# Exploring a nanobody's interface with CH6_2945

The target was the nucleoid-associated protein CH6_2945, from the Bacteroidota/Chlorobiota group.

Target sequence: MKIDLKEAMEMFQKMQAEFEKLKKESETKIFEGQSGAGMVIAKVNGNLEVVSLSISEQALSLGDKSLLEDLIIGAINQAIERAKEESSSLFQKFIGPFASSTGFNFNI

Starting nanobody, numbered sequentially rather than by an antibody scheme: QVQLVETGGGLVQPGGSLRLSCTASGFYVYEKRMTWYRQAPGKQRELVAVISPDGSKKNYTDSVRGRFTISRDNTKNMVYLQMNSLKPEDTAVYYCNVIHGDSWGQGTQVTVSS

Here is the predicted structure of the unmutated complex.
Amino acid sequence: MKIDLKEAMEMFQKMQAEFEKLKKESETKIFEGQSGAGMVIAKVNGNLEVVSLSISEQALSLGDKSLLEDLIIGAINQAIERAKEESSSLFQKFIGPFASSTGFNFNI
Amino acid sequence: QVQLVETGGGLVQPGGSLRLSCTASGFYVYEKRMTWYRQAPGKQRELVAVISPDGSKKNYTDSVRGRFTISRDNTKNMVYLQMNSLKPEDTAVYYCNVIHGDSWGQGTQVTVSS
């Protein structure tokens, strides 16, 4: 099958539009991570941006800077891991139709 | 498999003492901050005590400070909670875990009742 330059550009532009739509939808999804039984709660969006960090008064009252840093890192990493699972699913939705129409196989 | 087993709970009168033990398997505790949590009926699980990997730093929630002592024996892959001057408010199921853990053992019931 032969693809002319005009058809290739139109397909690329449609693919870009669909990707931006999915990316914009992903920004509204929120994934939560926590540590220390909720003493620190982090939220990230589907684009892996940290959008909030909640540190309890209990976490502050422990008075251990290193412990607080560890709690924060743990909460953020948990939130990111959950968001990554969604991003992997989003990538497959984006690539699936493209792979079918071009006969190109993407392994993920 | 990662497993945490809590023991040492029981029924005790106010002012009494208990020593809880936590045995870890499937991972080594020596590189981890280890914690004790408790969950009273109808309440969220809350942190009770934290111990650093080498045991040099210990942190407690205010309600147990001065009464409870967390300790560890890294060679036995164990963590402990010595609970003194127990109060009815300490009644809960007690769990051990790593500070970031989201897999829980069965816990051990502590009941402080007159």
């Amino acid at each position: 099958m032969k693809i002319d330059l005009k058809e290739a550009m139109e397909m690329f532009q449609k693919m870009q539009a669909e990707f931006e739509k999915l990316k914009k939808e992903s920004e509204t999804k929120i994934f939560e991570g926590q540590s220390g039984a909720g003493m620190v709660i982090a939220k990230v969006n589907g684009n892996l941006e940290v959008v909030s960090l909640s540190i309890s008064e209990q976490a502050l009252s422990l008075g251990d800077k290193s412990l607080l840093e560890d709690l924060i890192i743990g909460a953020i990493n948990q939130a990111i891991e959950r968001a990554k699972e969604e991003s992997s699913s989003l990538f497959q939705k984006f690539i699936g139709p493209f792979a079918s129409s071009t006969g190109f196989n993407f392994n993920i | 498999q990662v497993q945490l087993v809590e023991t040492g709970g029981g029924l005790v009168q106010p002012g009494g003492s208990l020593r809880l033990s936590c045995t870890a398997s499937g991972f080594y505790v020596y590189e981890k901050r280890m914690t004790w949590y408790r969950q009273a009926p109808g309440k969220q699980r809350e942190l009770v005590a934290v111990i650093s990997p080498d045991g040099s730093k210990k942190n407690y929630t205010d309600s147990v400070r001065g009464r409870f002592t967390i300790s560890r024996d890294n060679t036995k892959n164990m963590v402990y909670l010595q609970m003194n001057s127990l109060k009815p408010e300490d009644t809960a199921v007690y769990y051990c875990n790593v500070i970031h853990g989201d897999s829980w053992g069965q816990g051990t019931q502590v009941t402080v009742s007159s």

All structures and binding outcomes here came from computation, and none was measured in a lab.

## Round 1: R33S

Replacing the nanobody's R33 with serine gave a poorer predicted binder than the starting design. This arginine, in CDR1, had lain against a target helix, where it formed a salt bridge with D70, hydrogen-bonded to S66 and rested on L67 and D70. Serine can hydrogen-bond too, but it is short and uncharged, so it probably could not cover the same ground. The variant could not be placed reliably on the target, and the starting design remained the running best.

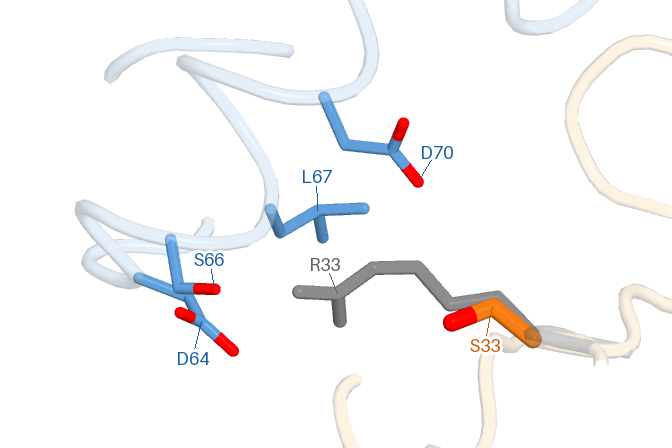
R33S laid onto the earlier design's pose, with the old side chain in gray, the new one in orange and target residues D64, S66, L67 and D70 in blue. Dashes in these pictures mark polar contacts in a single prediction; some don't hold up in repeat predictions, and the text doesn't count them.

## Round 2: V50F and N59D

The CDR2 pair V50F and N59D scored far below the running best. The nanobody's V50 had touched the target's L67, while N59 had hydrogen-bonded to the target's D64 and leaned on both D64 and L67.

No dependable pose emerged for the variant, though either replacement could plausibly have caused trouble. Phenylalanine needs much more room than valine, and aspartate swaps a hydrogen-bond donor for a negative charge beside the already negative D64. Their effects could not be separated, and both were dropped.

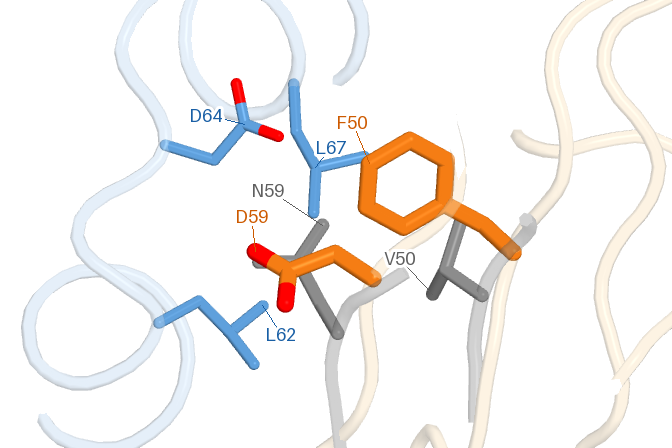
V50F and N59D, shown with target residues L62, D64 and L67.

## Round 3: D102G

With D102G in CDR3, the nanobody scored about level with the running best. The aspartate had only grazed the target's Q78, and glycine made no consistent contact at all. Removing the side chain and its charge made little difference, which suggested that it had contributed little. The starting design was retained.

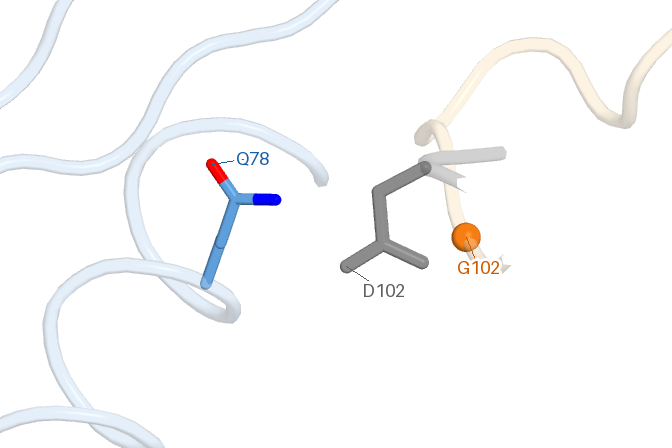
D102G, shown with the target's Q78.

## Round 4: R33D and D102S

Together, R33D and D102S made a much poorer predicted binder than the running best. The variant's position on the target was uncertain. Aspartate at nanobody position 33 put a negative charge where arginine had paired with the target's D70, potentially turning attraction into repulsion. Serine at 102 replaced a residue that had merely brushed the target's Q78. The earlier rounds made R33D the likelier culprit, but it was not tested alone. Neither replacement was kept.

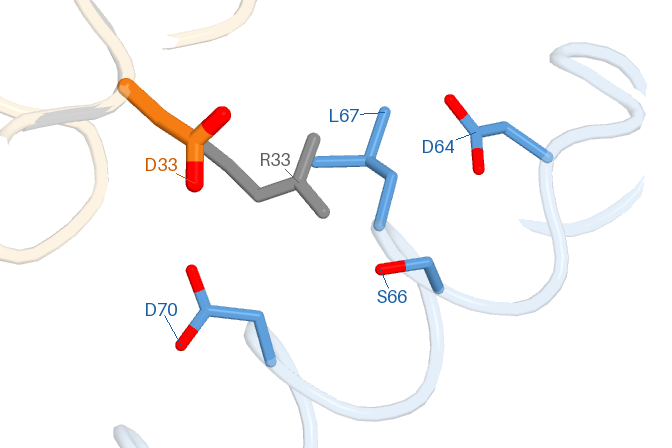
R33D laid onto the earlier design's pose, near target residues D64, S66, L67 and D70.

## Round 5: R33T

R33T was inferior to the running best by the score. Threonine held no lasting contact with the target, so arginine's links to S66, L67 and D70 were gone. The nanobody's H100, in CDR3, also stopped packing against the target's D70. Threonine was presumably too short to span the gap, and the change at H100 hinted that R33 helped seat other parts of the interface. Arginine stayed.

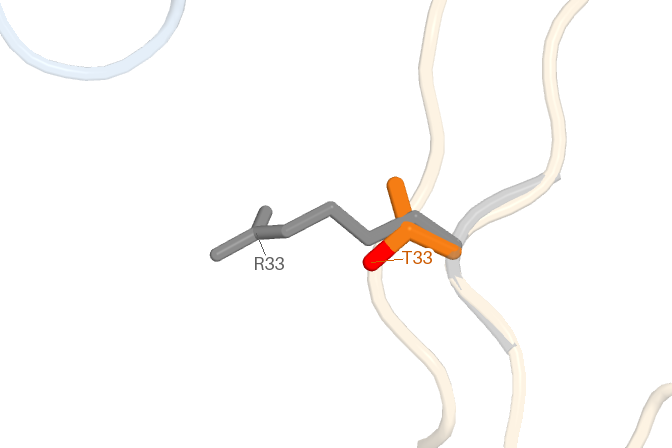
R33T with the old binder laid onto the new pose, where no target residue is close enough to be drawn.

## Round 6: R33K

R33K scored below the running best and was set aside. Lysine preserved the positive charge and much of the length, yet the variant had no trustworthy pose. Charge alone therefore seemed insufficient. Arginine ends in a broad, flat guanidinium group that can donate hydrogen bonds in several directions, which may have let it engage the target's S66 and D70 together more readily than lysine's single amino group could.

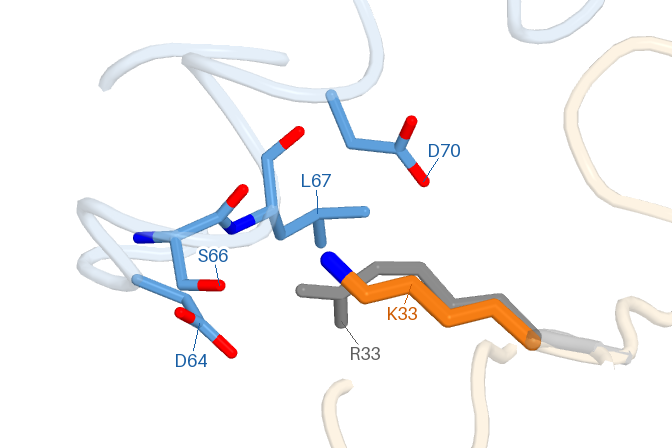
R33K laid onto the earlier design's pose, beside target residues D64, S66, L67 and D70.

## Round 7: R33G

R33G was far inferior to the running best by the score. Glycine left no side chain to meet the target's S66, L67 or D70, and it may also have loosened the nanobody's backbone. Again no convincing pose was found. Taken together, the replacements at 33 suggested that the site favored arginine's combination of reach, charge and hydrogen bonding. The starting design remained the running best.

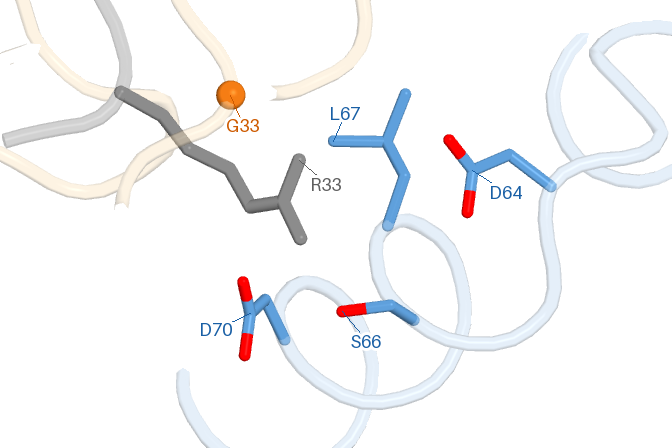
R33G, shown with target residues D64, S66, L67 and D70.

## Round 8: H100A and D102S

The CDR3 pair H100A and D102S produced a better predicted binder than the running best. The nanobody's H100 had hydrogen-bonded to both the side chain and backbone of the target's D70, and had packed against D70 and G74. Alanine gave up those bonds but kept the G74 contact, added one with the target's S35, and formed a hydrogen bond from its own backbone to the target's Q78. Next door, the nanobody's I99 gained contact with D70. S102, like the aspartate before it, only skimmed Q78.

A glycine such as G74 leaves a helix surface open to close approach, and a small side chain at 100 may have let CDR3 settle against it. The contact changes centered on that position, although the pairing left the credit unassigned. Both replacements were carried into the new running best.

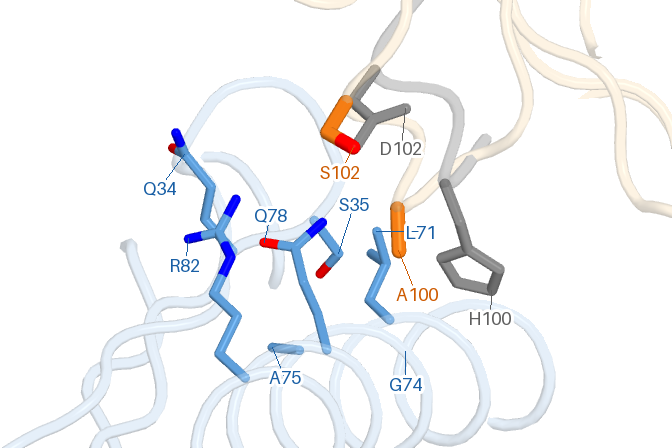
H100A and D102S, shown with target residues including S35, G74 and Q78.

## Round 9: K57R

K57R, in CDR2, scored about the same as the running best. Lysine had formed a salt bridge with D64, in a target loop, and had also packed against it. Arginine kept the bridge without the packing. Unlike nanobody position 33, this site seemed content with either positive side chain. Lysine was retained.

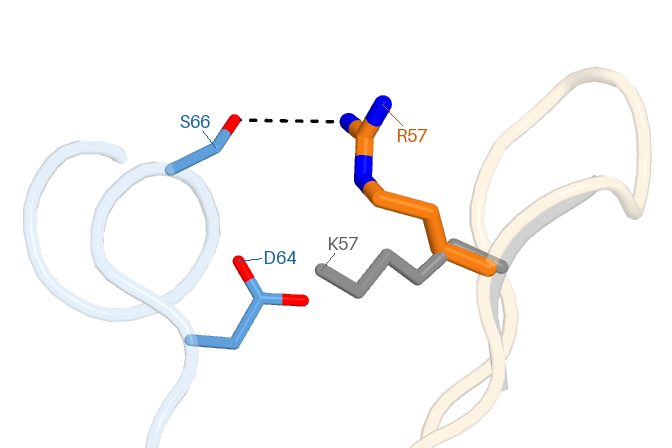
K57R, shown with target residues D64 and S66.

## Round 10: N59R

N59R made the nanobody a poorer predicted binder than the running best. Arginine still touched the target's D64 and now formed a salt bridge with it, but asparagine's hydrogen bond to D64 and contact with L67 disappeared. The losses spread further: the nanobody's R33 and I99 both stopped packing on the target's D70, and A100 came away from the target's S35.

Accommodating the longer side chain may have shifted the whole nanobody. With its K57 already paired to D64, another salt bridge evidently did not make up for the poorer fit, and the replacement was discarded.

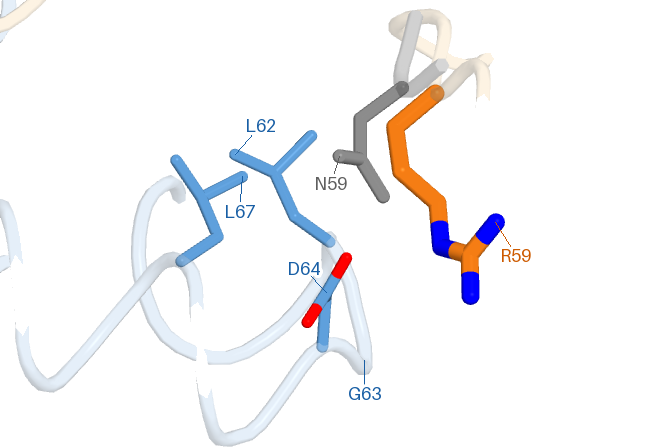
N59R, shown with target residues L62, G63, D64 and L67.

## Round 11: N59P and A100S

The combination of N59P and A100S scored below the running best. Proline at nanobody position 59 still rested on the target's D64 and L67, but it had no donor for the hydrogen bond to D64. Serine at 100 kept the backbone hydrogen bond to the target's Q78, and traded alanine's packing on S35 and G74 for hydrogen bonds to the target backbone at Q34 and G74.

The missing bond to D64, proline's backbone constraints or the altered packing at 100 could each have contributed. The new hydrogen bonds did not rescue the pair, and neither replacement went forward.

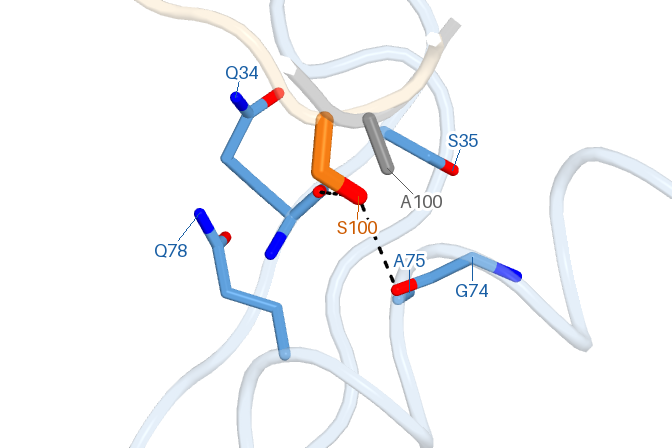
A100S, shown with target residues Q34, S35, G74, A75 and Q78.

## Round 12: I99L

I99L, in CDR3, was superior to the running best by the score. In that design, isoleucine had packed against the target's D70 and L71, while its backbone hydrogen-bonded to the backbone of the target's G36. Leucine preserved all of this and also reached L67, which I99 had touched in the starting design.

The two side chains are equally sized and both hydrophobic, but leucine branches one carbon farther from the backbone. That shape probably fitted better across L67 and L71, which lie a turn apart on the target helix. This variant became the running best.

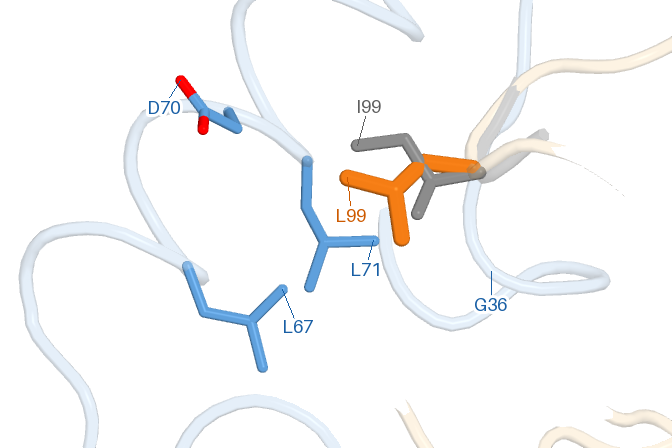
I99L, shown with target residues G36, L67, D70 and L71.

## Round 13: L99H

L99H scored far below the running best. Leucine had nestled against the target's L67, D70 and L71, with its backbone bonded to G36, whereas the histidine variant could not be positioned with any confidence. A flat, polar ring was likely a poor match for a leucine-lined patch that had accepted both isoleucine and leucine. The nanobody kept L99.

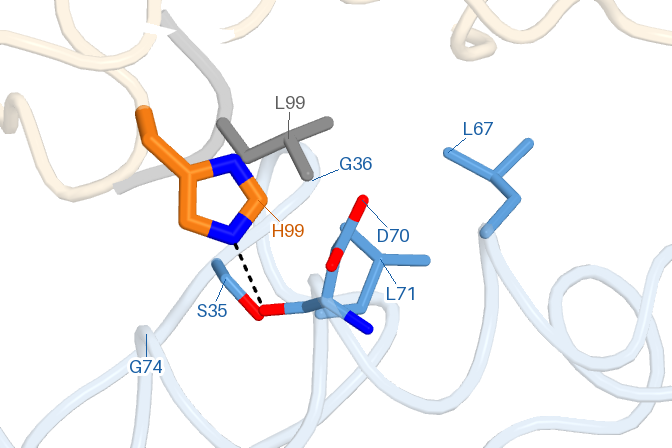
L99H, shown with target residues including G36, L67, D70 and L71.

## Round 14: K57R

K57R, now made in the design carrying L99, was comparable to the running best by the score. Once more, arginine maintained the salt bridge to the target's D64 and lost lysine's packing against it. The repeat supported the idea that charge mattered more than exact shape here, although no uncharged residue was tried. Lysine stayed in place.

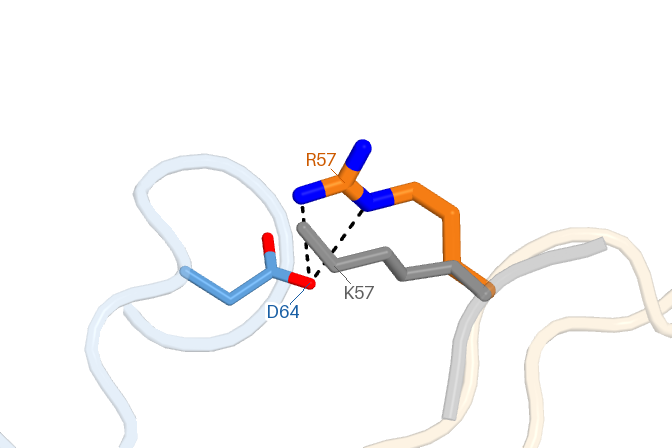
K57R, shown with the target's D64.

## Round 15: S52A

S52A, in CDR2, gave neither a better nor a poorer predicted binder than the running best. Neither serine nor alanine touched the target consistently, so the hydroxyl group had no evident partner there to lose. The nanobody's framework residue R45 did lose contact with the target's A37, for reasons the contacts did not reveal. S52 was retained.

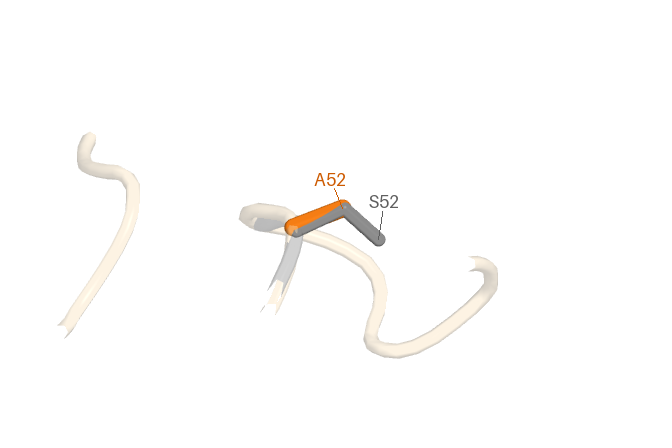
S52A, with no target residue close enough to be drawn.

## Round 16: A100L

A100L was inferior to the running best by the score. Leucine still touched the target's G74, but alanine's contact with S35 and its backbone hydrogen bond to Q78 were lost. The nanobody's L99 also lost its backbone bond to the target's G36, R33 stopped packing on the target's D70, and R45 parted from the target's A37. A new hydrogen bond from the nanobody's R65 to the backbone of the target's S61 did not compensate.

The bulkier side chain probably propped CDR3 away from the surface, which fitted the earlier hint that space at position 100 was tight. Alanine was kept.

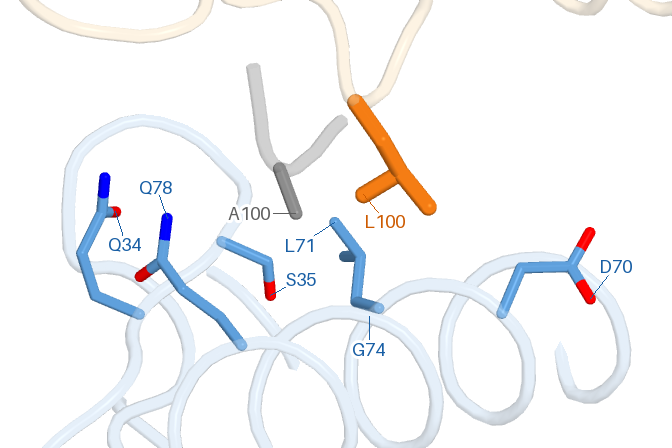
A100L, shown with target residues Q34, S35, D70, L71, G74 and Q78.

## What the target favored

The best design overall came from round 12 and carried I99L, H100A and D102S. It was a far better predicted binder than the starting nanobody, with moderate confidence in the modelled interface.

Final sequence: QVQLVETGGGLVQPGGSLRLSCTASGFYVYEKRMTWYRQAPGKQRELVAVISPDGSKKNYTDSVRGRFTISRDNTKNMVYLQMNSLKPEDTAVYYCNVLAGSSWGQGTQVTVSS

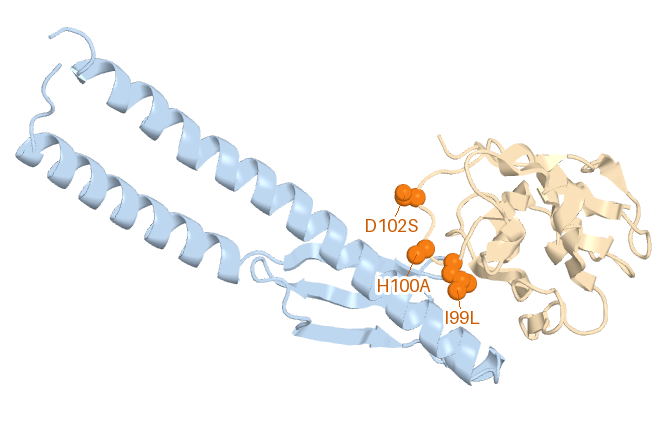
The whole final complex, with the target in pale blue, the binder in pale orange and the side chains that differ from the start as orange spheres.

The predictions favored a binder that paired charges with the target's D64 and D70 and fitted closely along the helix from L67 to Q78. Nanobody position 33 called for arginine, which engaged S66, L67 and D70 in a way that even lysine did not appear to match. Position 57 accepted either lysine or arginine opposite D64. At 59, asparagine's compact hydrogen-bond donor fared best, though aspartate and proline were tried only in pairs.

In CDR3, the predictions preferred a branched hydrophobic side chain at 99, ideally leucine, against the target's L67 and L71. Beside it they favored a small alanine at 100, facing the target's S35 and G74, with the loop close enough for backbone hydrogen bonds to G36 and Q78. Nanobody positions 52 and 102 appeared tolerant. V50 added packing on the target's L67, and the nanobody's framework residues Y37, R45 and L47 covered the target's G36, A37 and M39, but none of these was varied alone.

The predictions argued against replacing the nanobody's R33, putting a polar ring at 99, or adding bulk at 59 or 100. Against this target, an extra salt bridge or hydrogen bond was not worth having when it came at the expense of the surrounding fit.